# Antibody Fv design against an FDX-ACB domain

The target is the FDX-ACB domain of the phenylalanine--tRNA ligase beta subunit from Geobacter sulfurreducens.

Target sequence: SRFPDTFRDIAILVADETPAADIVRCIDGLRIREIESAAVFDLYKGVHVPEGKKSIAVRVRYRSTEKTLSDDEVSPLHQKVVDSLVAKLGATIR

Starting Fv, numbered sequentially along each chain: VH: EVQLVESGGGLVKPGGSLKLSCAASGFTFSSHPMSWVRQSPEKRLEWVATITDKGSSTYYPDSVKGRFTISRDNAKNTLYLQMSSLRSDDTAIYYCTRSDPFILALDYWGQGTILTVSS VL: DIVVTQSPKFMSTSAGDRVSITCKARQDISNYLNWYQQKPGQSPKLLIYRASNRNTGVPDRFTGSGSGTDFTLTISSVQSEDVADYFCQQNKKYPLTFGAGTKLELK

Co-folded model of the target and the binder:
């Protein structure tokens, strides 16, 4: 696409046993055309994290082949991503 | 609206004991690991204890291990630090701090309570 | 223990100047480095988390950068309310450790 992407980062808490690949698979499963990519870029378990949980940072890139997406256009798509992670993986968010 | 209010500081002789409390409000206390951090008269910050959200694990640096005990009462939204075998170099302002597990930082600090250990 | 070494200890500057404070870790801590601001008479407040992310309400003039072992806090145009002590803190692993602090003053 000749139009620039934009991205949103999500920090989520999931159970220790949740594979990082499940997060990407969950997002890909939404079949949202404007999602160019999703990647886990940090995984942390330590001082700040509740018991039995791990903190995962995910970057979701949004792009259109037709225009540069505005914040108002990305936000509802991003909310669908967040809602799916909560519903399907039991993730909690900030 | 998050509030952390420490209490229980005072003047104690070397070898003495003291228990600090921290009353938490404005958030779901039982969902957050909590820590104590102290600040010396020279303004140096030192982490002194962390307790997990459920209270099943505690962590300490070597400087206080065996002398300090962190605990929490999730029903009362209160964090505690029991200190014993106090030394003059334990003199500090003691801050109650909250972990934010999404940003991985101590995101709220109380106003502190002062412990002075002196003869 | 992962020692973090902060410099300078003191900085005297003029309003509007650009200043930088450095924090060096003795070993790789990835991006697990936070910055705290402590104004006179106040408790520390979280300024920057995970090396480069501003906490809510932190003005754009504060920028964190770096990864691995070398980290920088930059204030692009110092204002009078920025007079404070600044501390870096690593949380890659226990024990959590803080830098010795940098005192920023205006001339």
């Amino acid at each position: 696409s000749r139009f620039p992407d934009t991205f949103r980062d999500i920090a989520i808490l999931v159970a220790d046993e949740t594979p990082a690949a499940d997060i990407v698979r969950c997002i890909d499963g939404l079949r949202i055309r404007e999602i160019e990519s999703a990647a886990v870029f940090d995984l942390y378990k330590g001082v700040h994290v509740p018991e039995g949980k791990k903190s995962i940072a995910v970057r979701v890139r949004y792009r259109s082949t037709e225009k540069t997406l505005s914040d108002d256009e990305v936000s509802p798509l991003h909310q669908k991503v967040v809602d799916s992670l909560v519903a399907k993986l039991g993730a909690t968010i900030r | 609206e998050v509030q952390l209010v420490e209490s229980g500081g005072g003047l104690v002789k070397p070898g003495g004991s003291l228990k600090l409390s921290c009353a938490a409000s404005g958030f779901t206390f039982s969902s957050h690991p909590m820590s104590w951090v102290r600040q010396s008269p020279e303004k140096r910050l030192e982490w002194v204890a962390t307790i997990t959200d459920k209270g099943s694990s505690t962590y300490y640096p070597d400087s206080v291990k065996g002398r300090f005990t962190i605990s929490r009462d999730n029903a009362k939204n209160t964090l505690y630090l029991q200190m014993s075998s106090l030394r003059s170099d334990d003199t500090a302002i003691y801050y109650c701090t909250r972990s934010d597990p999404f940003i991985l930082a101590l995101d709220y600090w109380g106003q502190g309570t002062i412990l002075t250990v002196s003869s | 223990d992962i020692v973090v070494t902060q410099s300078p200890k003191f900085m005297s500057t003029s309003a509007g100047d650009r200043v930088s404070i450095t924090c060096k870790a003795r070993q790789d801590i990835s991006n697990y480095l936070n910055w705290y601001q402590q104004k006179p008479g106040q408790s520390p407040k979280l300024l920057i988390y995970r090396a480069s992310n501003r906490n809510t309400g932190v003005p754009d003039r504060f920028t964190g950068s770096g990864s691995g072992t070398d980290f920088t806090l930059t204030i692009s145009s110092v204002q009078s309310e920025d007079v404070a002590d600044y501390f870096c803190q690593q949380n890659k692993k226990y024990p959590l450790t803080f830098g010795a602090g940098t005192k920023l003053e205006l001339k």

All structures are computed, and every verdict on binding is a prediction from the modeled interface, not a measurement.

## CDR-H3 and its neighbors

Step 1 combines heavy-chain D107E with light-chain N91K. Asp107 grazes target Arg94, while Asn91 rests on target His48 and hydrogen-bonds through its backbone to target Tyr44. Predicted affinity falls, so the starting design remains the reference. No reliable pose emerges; a long, charged lysine may fit poorly beside the histidine.

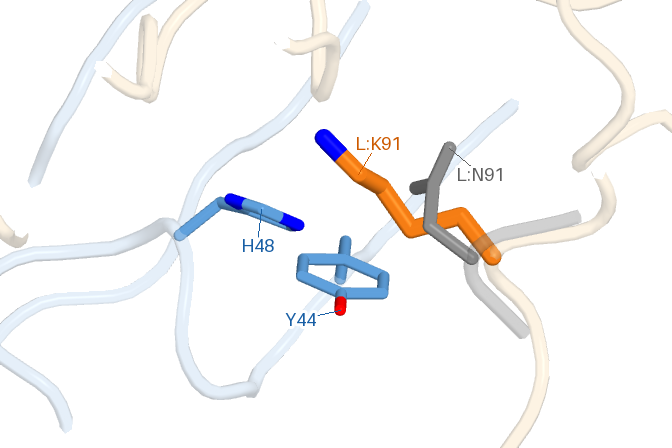
Light-chain N91K near target Tyr44 and His48, with the old side chain gray, the new one orange and target residues blue. In every panel, a dashed line is a polar contact in that particular model; a bond that most other predictions lack is treated as absent in the text.

Step 2 pairs heavy-chain D107E with F102W. Phe102 lies against target Ala11, Ile12, Leu13, Thr92, Ile93 and Arg94. The pair strengthens predicted binding and becomes the reference. Trp102 keeps those contacts and adds a hydrogen bond to the target Thr92 backbone, which phenylalanine's ring cannot make. Glu107, longer than aspartate, forms a salt bridge with target Arg94, and light-chain Asn55 gains a hydrogen bond there. Either swap may help, and N91K now looks the likelier problem in step 1.

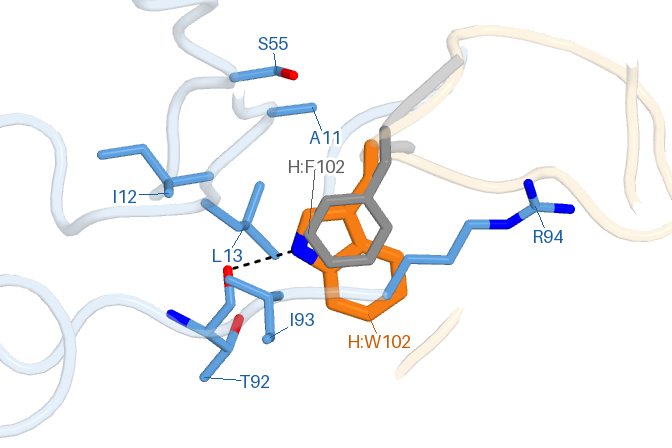
Heavy-chain F102W among target Ala11, Leu13, Thr92 and Arg94.

Step 3 makes heavy-chain P101M, L104N and L106S. Pro101 sits against target Leu13 and Pro50, its backbone bonded to target Ser55. Both leucines touch target His48, and Leu104 also meets target Tyr44. The predicted verdict is strongly unfavorable. The model cannot place the variant, plausibly because the loop loses both rigidity and nonpolar surface.

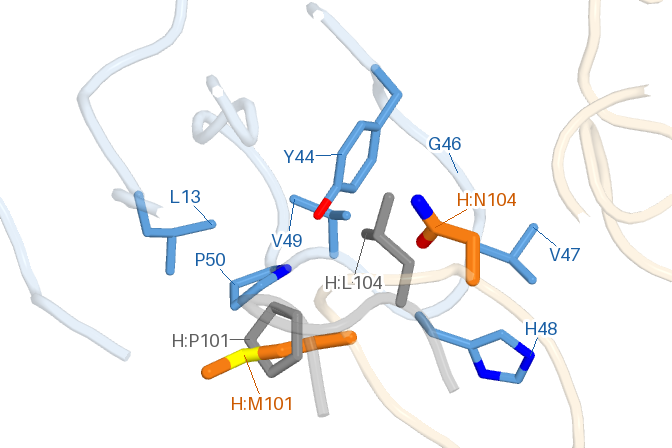
Heavy-chain P101M and L104N near target Leu13, Tyr44, His48 and Pro50.

Step 4 introduces heavy-chain S99G, W102F and E107D. Ser99 hydrogen-bonds to target His48, Trp102 covers the patch around target Thr92, and Glu107 pairs with target Arg94. The predicted call is sharply reduced binding, with no settled pose. The variant amounts to the starting design without the Ser99 side chain, suggesting that this small residue matters.

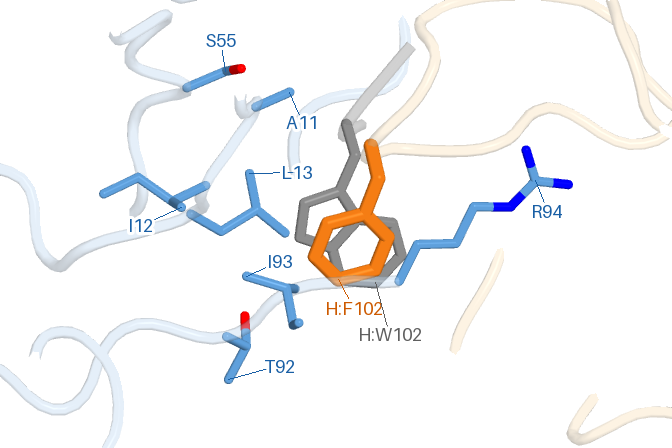
Heavy-chain W102F beside target Leu13, Thr92 and Arg94.

Step 5 tests heavy-chain S31W and P101Y. Ser31 only brushes target Pro50, which Pro101 contacts directly. This binder is predicted to bind far more weakly than the reference. Its placement is uncertain, and the large rings may crowd the target loop.

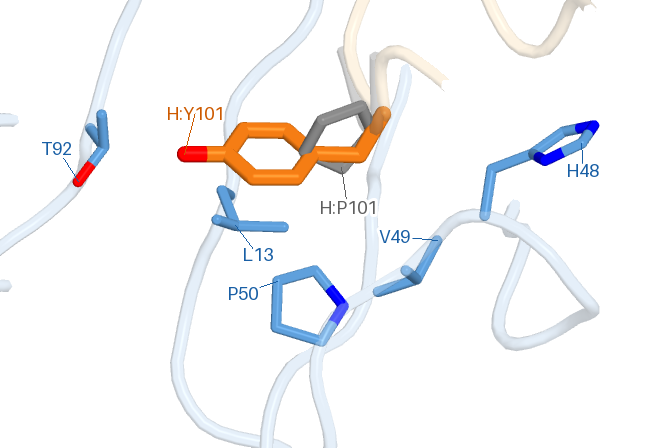
Heavy-chain P101Y near target Leu13, His48 and Pro50.

Step 6 applies heavy-chain S99D, P101L and E107Y, at positions contacting target His48, Pro50 and Arg94, respectively. Predicted affinity drops steeply, and no dependable pose results. Leucine is nonpolar but lacks proline's backbone constraint, and tyrosine cannot keep the salt bridge; either could contribute.

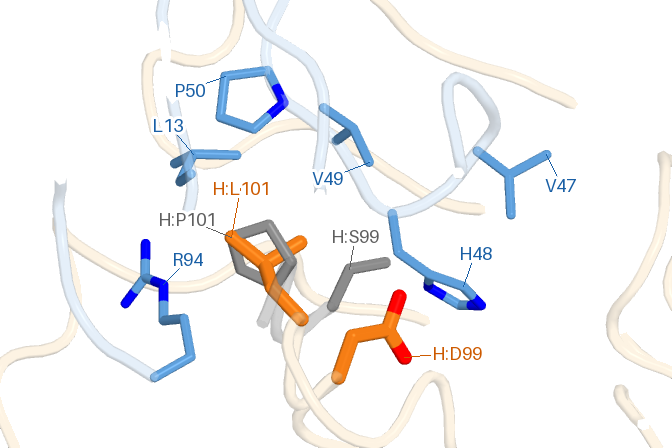
Heavy-chain P101L and S99D near target Leu13, His48, Pro50 and Arg94.

## CDR-H2 and the surrounding loops

Step 7 makes heavy-chain P33A, T52K and D53N. Pro33 touches target His48 and Pro50, and Thr52 hydrogen-bonds to target Glu51. Asp53 meets target Pro50 and the Glu51 backbone, close to that glutamate's like charge. These swaps strengthen predicted binding and give the new reference.

Lys52 reaches the backbone of target Gly46 and Val49, while Asn53 keeps the aspartate's contacts without its charge. Ala33 makes little contact. Heavy-chain Ser57 now bonds to target Glu51, and heavy-chain Tyr59 meets target Val47 as light-chain Tyr94 leaves it. Added hydrogen bonds and relieved repulsion are plausible causes, though no swap is isolated.

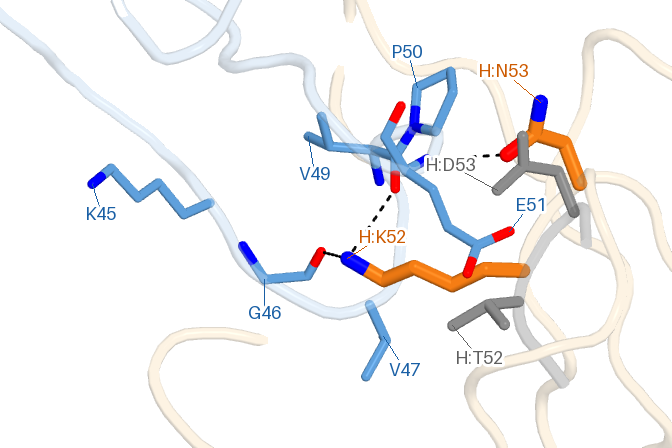
Heavy-chain T52K and D53N along target Gly46, Val49, Pro50 and Glu51.

Step 8 combines heavy-chain K52R, P101Q and I103Y. Lys52 bonds to the target loop's backbone, Pro101 meets target Leu13 and Pro50, and Ile103 leans on target Arg94. The modeled verdict is strongly unfavorable, with no trustworthy pose. Arginine keeps the charge but alters the geometry, and Pro101 is again missing, so the cause is ambiguous.

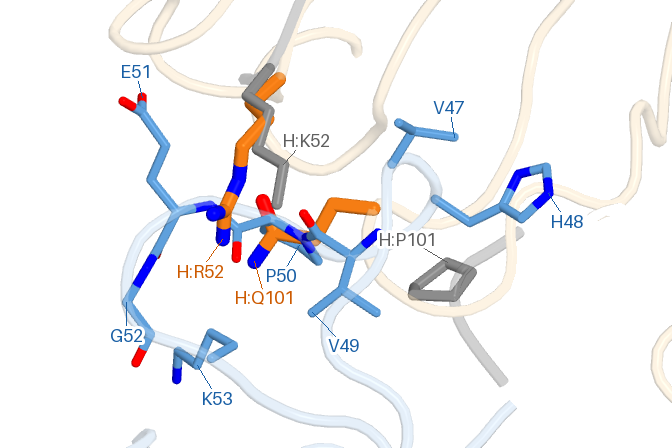
Heavy-chain K52R and P101Q, laid onto the earlier pose near target Val49, Pro50 and Glu51.

Step 9 introduces heavy-chain K52M, K54H and S99W. Both lysines contact target Glu51, and Ser99 bonds to target His48. The prediction is much weaker binding, and the complex is unresolved. Methionine cannot donate lysine's hydrogen bonds, and tryptophan probably overfills the serine's space.

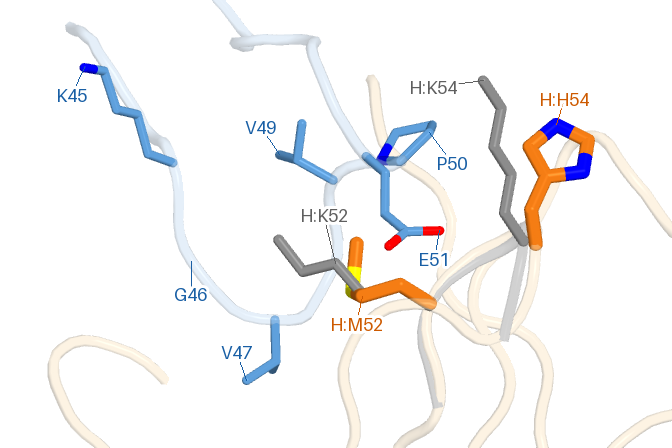
Heavy-chain K52M and K54H, laid onto the earlier pose beside target Gly46, Val49 and Glu51.

Step 10 joins heavy-chain W102K and A105H to light-chain Y49E. Trp102 spans the patch from target Leu13 to Arg94, whereas Ala105 and Tyr49 merely skim target His48 and Arg94, respectively. This variant is expected to bind far more weakly than the reference. No pose is convincing, perhaps because lysine trades a broad ring for positive charge near the target arginine.

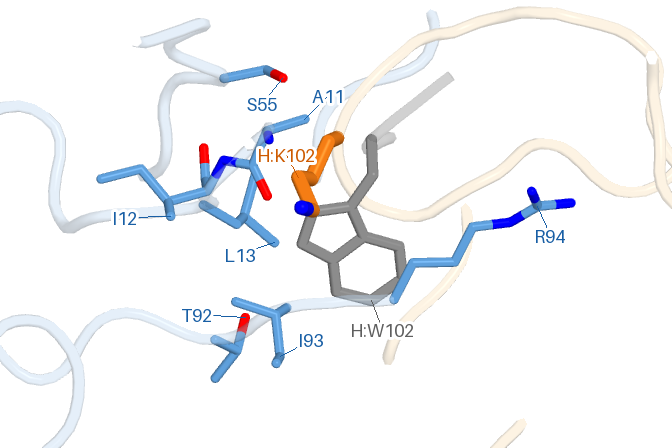
Heavy-chain W102K, laid onto the earlier pose among target Leu13, Thr92 and Arg94.

Step 11 pairs heavy-chain K54R with light-chain N91D. Lys54 contacts target Glu51, and Asn91 now hydrogen-bonds to target His48. Predicted affinity is greatly reduced, without a reliable pose. Both swaps roughly preserve shape, and the contacts do not explain so large a loss.

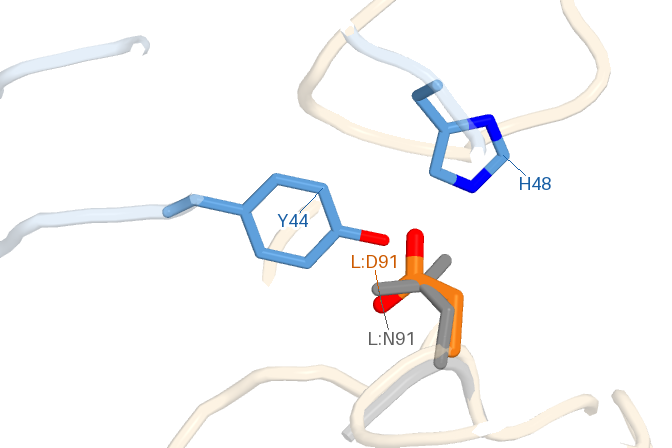
Light-chain N91D, laid onto the earlier pose near target Tyr44 and His48.

## Light-chain loops and heavy-chain contacts

Step 12 makes light-chain N55H and K93P. Asn55 hydrogen-bonds to target Arg94, and Lys93 has no persistent target contact. The pair leaves predicted binding about unchanged, and the reference stays. His55 only grazes the arginine, Pro93 stays clear of the target, and heavy-chain Ala33 settles against target His48. The Asn55 bond therefore seems dispensable.

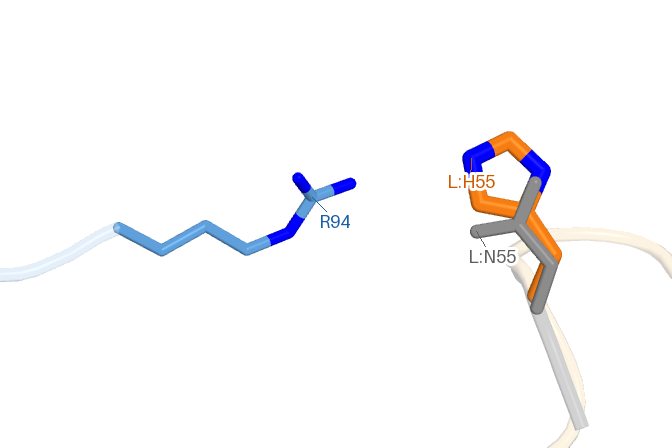
Light-chain N55H beside target Arg94.

Step 13 combines heavy-chain S31K and N53H with light-chain R50G. Ser31 brushes target Pro50, Asn53 meets target Pro50 and Glu51, and Arg50 forms a salt bridge with target Asp42. The computed verdict is strongly unfavorable, and the pose is indeterminate. Glycine cannot supply that bridge, although the larger heavy-chain residues may also interfere.

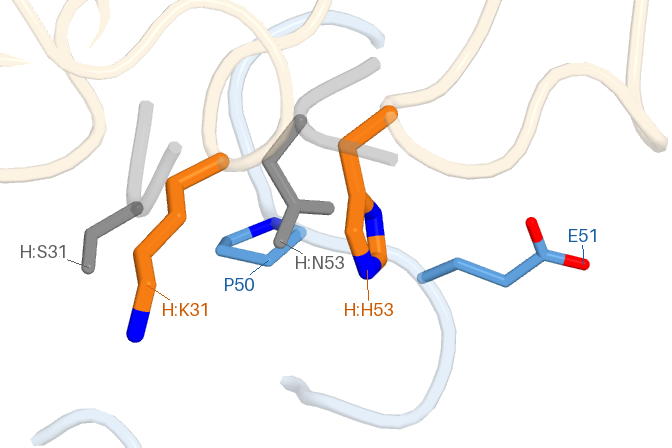
Heavy-chain N53H and S31K near target Pro50 and Glu51.

Step 14 applies heavy-chain K52T, L104G and E107A. Lys52 bonds to target Gly46 and Val49, Leu104 lies against target Tyr44 and His48, and Glu107 pairs with target Arg94. The predicted call is greatly reduced binding. Thr52 and Ala107 make no lasting contact, Gly104 makes little, and heavy-chain Asn53 loses target Pro50 and Glu51. New contacts, including the heavy-chain Trp102 backbone with target Ser55, apparently cannot offset these shortened side chains.

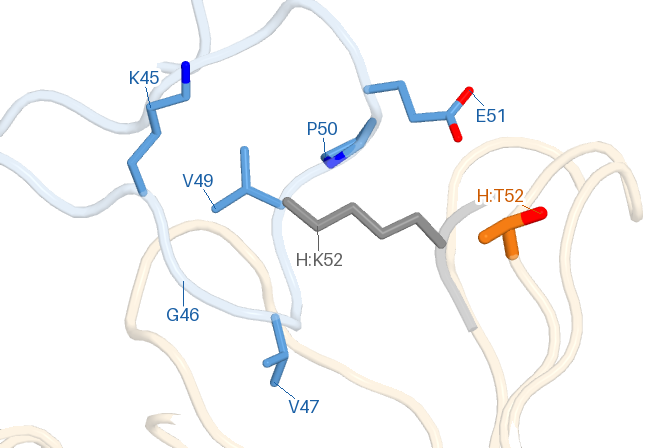
Heavy-chain K52T beside target Gly46, Val49 and Glu51.

Step 15 pairs heavy-chain K52T with S99G, replacing the residues bonded to the target loop's backbone and to target His48. This binder is predicted to bind more weakly than the reference. Thr52 returns to target Glu51, Gly99 scarcely reaches His48, and heavy-chain Ser57 and Tyr59 lose their contacts. The lost hydrogen bonds probably contribute, although a pose survives here without Ser99.

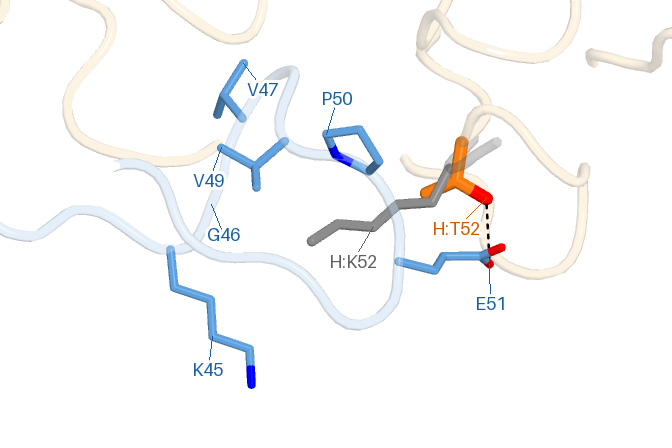
Heavy-chain K52T near target Gly46, Val47, Val49 and Glu51.

## Contacts around target Asp42, Val47 and Glu51

Step 16 makes light-chain N31R, Y32N and K93P. Asn31 skims target Asp42, and Lys93 has no regular partner. Tyr32 rests on target Asp42 and Tyr44, hydrogen-bonding to Asp42 and the target Leu43 backbone. Predicted affinity improves, and this becomes the reference.

The contacts do not explain the gain. Arg31 approaches the like charge of target Arg59, Asn32 gives up the tyrosine's bonds, and light-chain Asn91 no longer rests on target His48. Pro93 lightly touches target Tyr44, Gly46 and Val47, and light-chain Tyr94 regains Val47. Proline might help shape this loop, but it brought no gain alongside N55H in step 12.

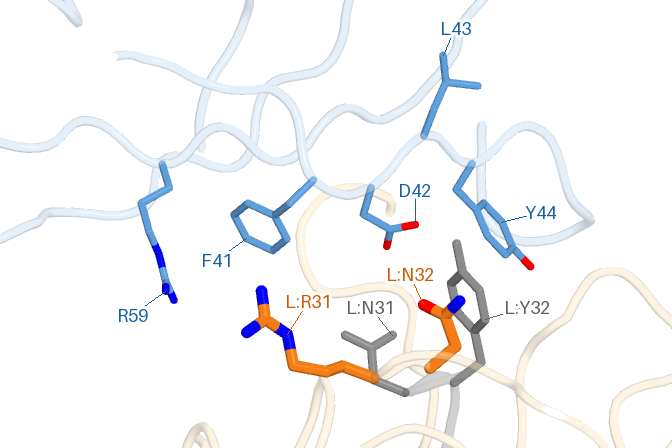
Light-chain Y32N and N31R near target Asp42, Tyr44 and Arg59.

Step 17 combines heavy-chain K54G with light-chain S30K. Lys54 lies against target Glu51, while Ser30 has no stable contact. The swaps greatly weaken predicted binding and leave no credible pose. Glycine may loosen CDR-H2, or the added lysine may be unwelcome beside light-chain Arg31.

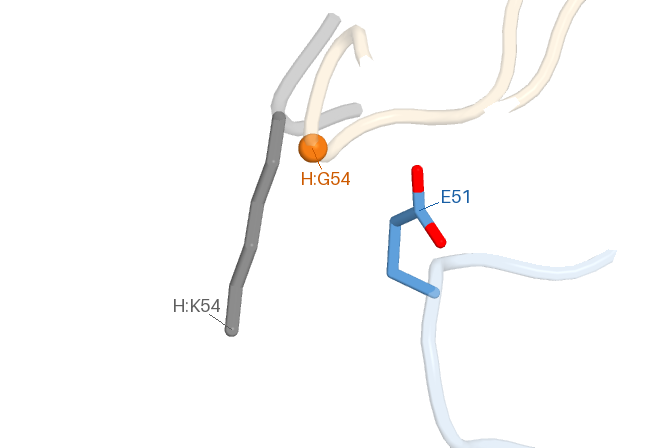
Heavy-chain K54G, laid onto the earlier pose beside target Glu51.

Step 18 joins heavy-chain S57G and Y59S to light-chain N91Y. Ser57 bonds to target Glu51, Tyr59 covers target Val47, and Asn91 bonds to target His48. The predicted verdict is strongly unfavorable, again without a dependable pose. The heavy-chain swaps strip away contacting groups, and tyrosine may be too bulky at light-chain position 91.

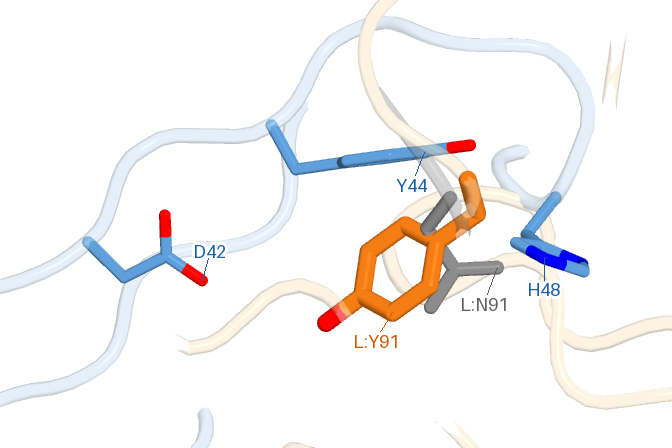
Light-chain N91Y, laid onto the earlier pose near target Asp42, Tyr44 and His48.

## The whole interface

The best design comes from step 16, with a confidently modeled interface and far better predicted binding than the start. It carries heavy-chain P33A, T52K, D53N, F102W and D107E, plus light-chain N31R, Y32N and K93P.

Final sequence: VH: EVQLVESGGGLVKPGGSLKLSCAASGFTFSSHAMSWVRQSPEKRLEWVATIKNKGSSTYYPDSVKGRFTISRDNAKNTLYLQMSSLRSDDTAIYYCTRSDPWILALEYWGQGTILTVSS VL: DIVVTQSPKFMSTSAGDRVSITCKARQDISRNLNWYQQKPGQSPKLLIYRASNRNTGVPDRFTGSGSGTDFTLTISSVQSEDVADYFCQQNKPYPLTFGAGTKLELK

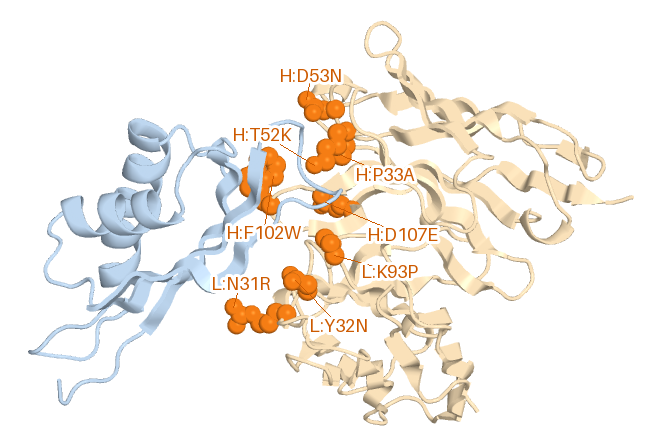
The final complex, with the target pale blue, the binder pale orange and side chains that differ from the start as orange spheres.

The predictions favor a broad aromatic at heavy-chain 102, with tryptophan covering target Ala11 to Leu13 and Thr92 to Arg94. They also favor complementary charges: heavy-chain Asp100 and Glu107 for target Arg94, and light-chain Arg50 for target Asp42.

Along target Gly46 to Glu51, the preferred designs use a long hydrogen-bond donor, lysine, at heavy-chain 52, a neutral amide at 53, and retain Lys54 and Ser57. Target His48 appears to suit small polar partners, heavy-chain Ser99 and light-chain Asn91, flanked by heavy-chain Leu104 and Leu106. Target Val47 is covered by heavy-chain Tyr59 and light-chain Tyr94 and Leu96.

The predictions argue against replacing heavy-chain Pro101 or Ser99, putting charge or bulk at light-chain 91, and trimming the leucines or salt-bridging side chains. Because every step combines swaps, these preferences are firmer for the combinations than for any single residue.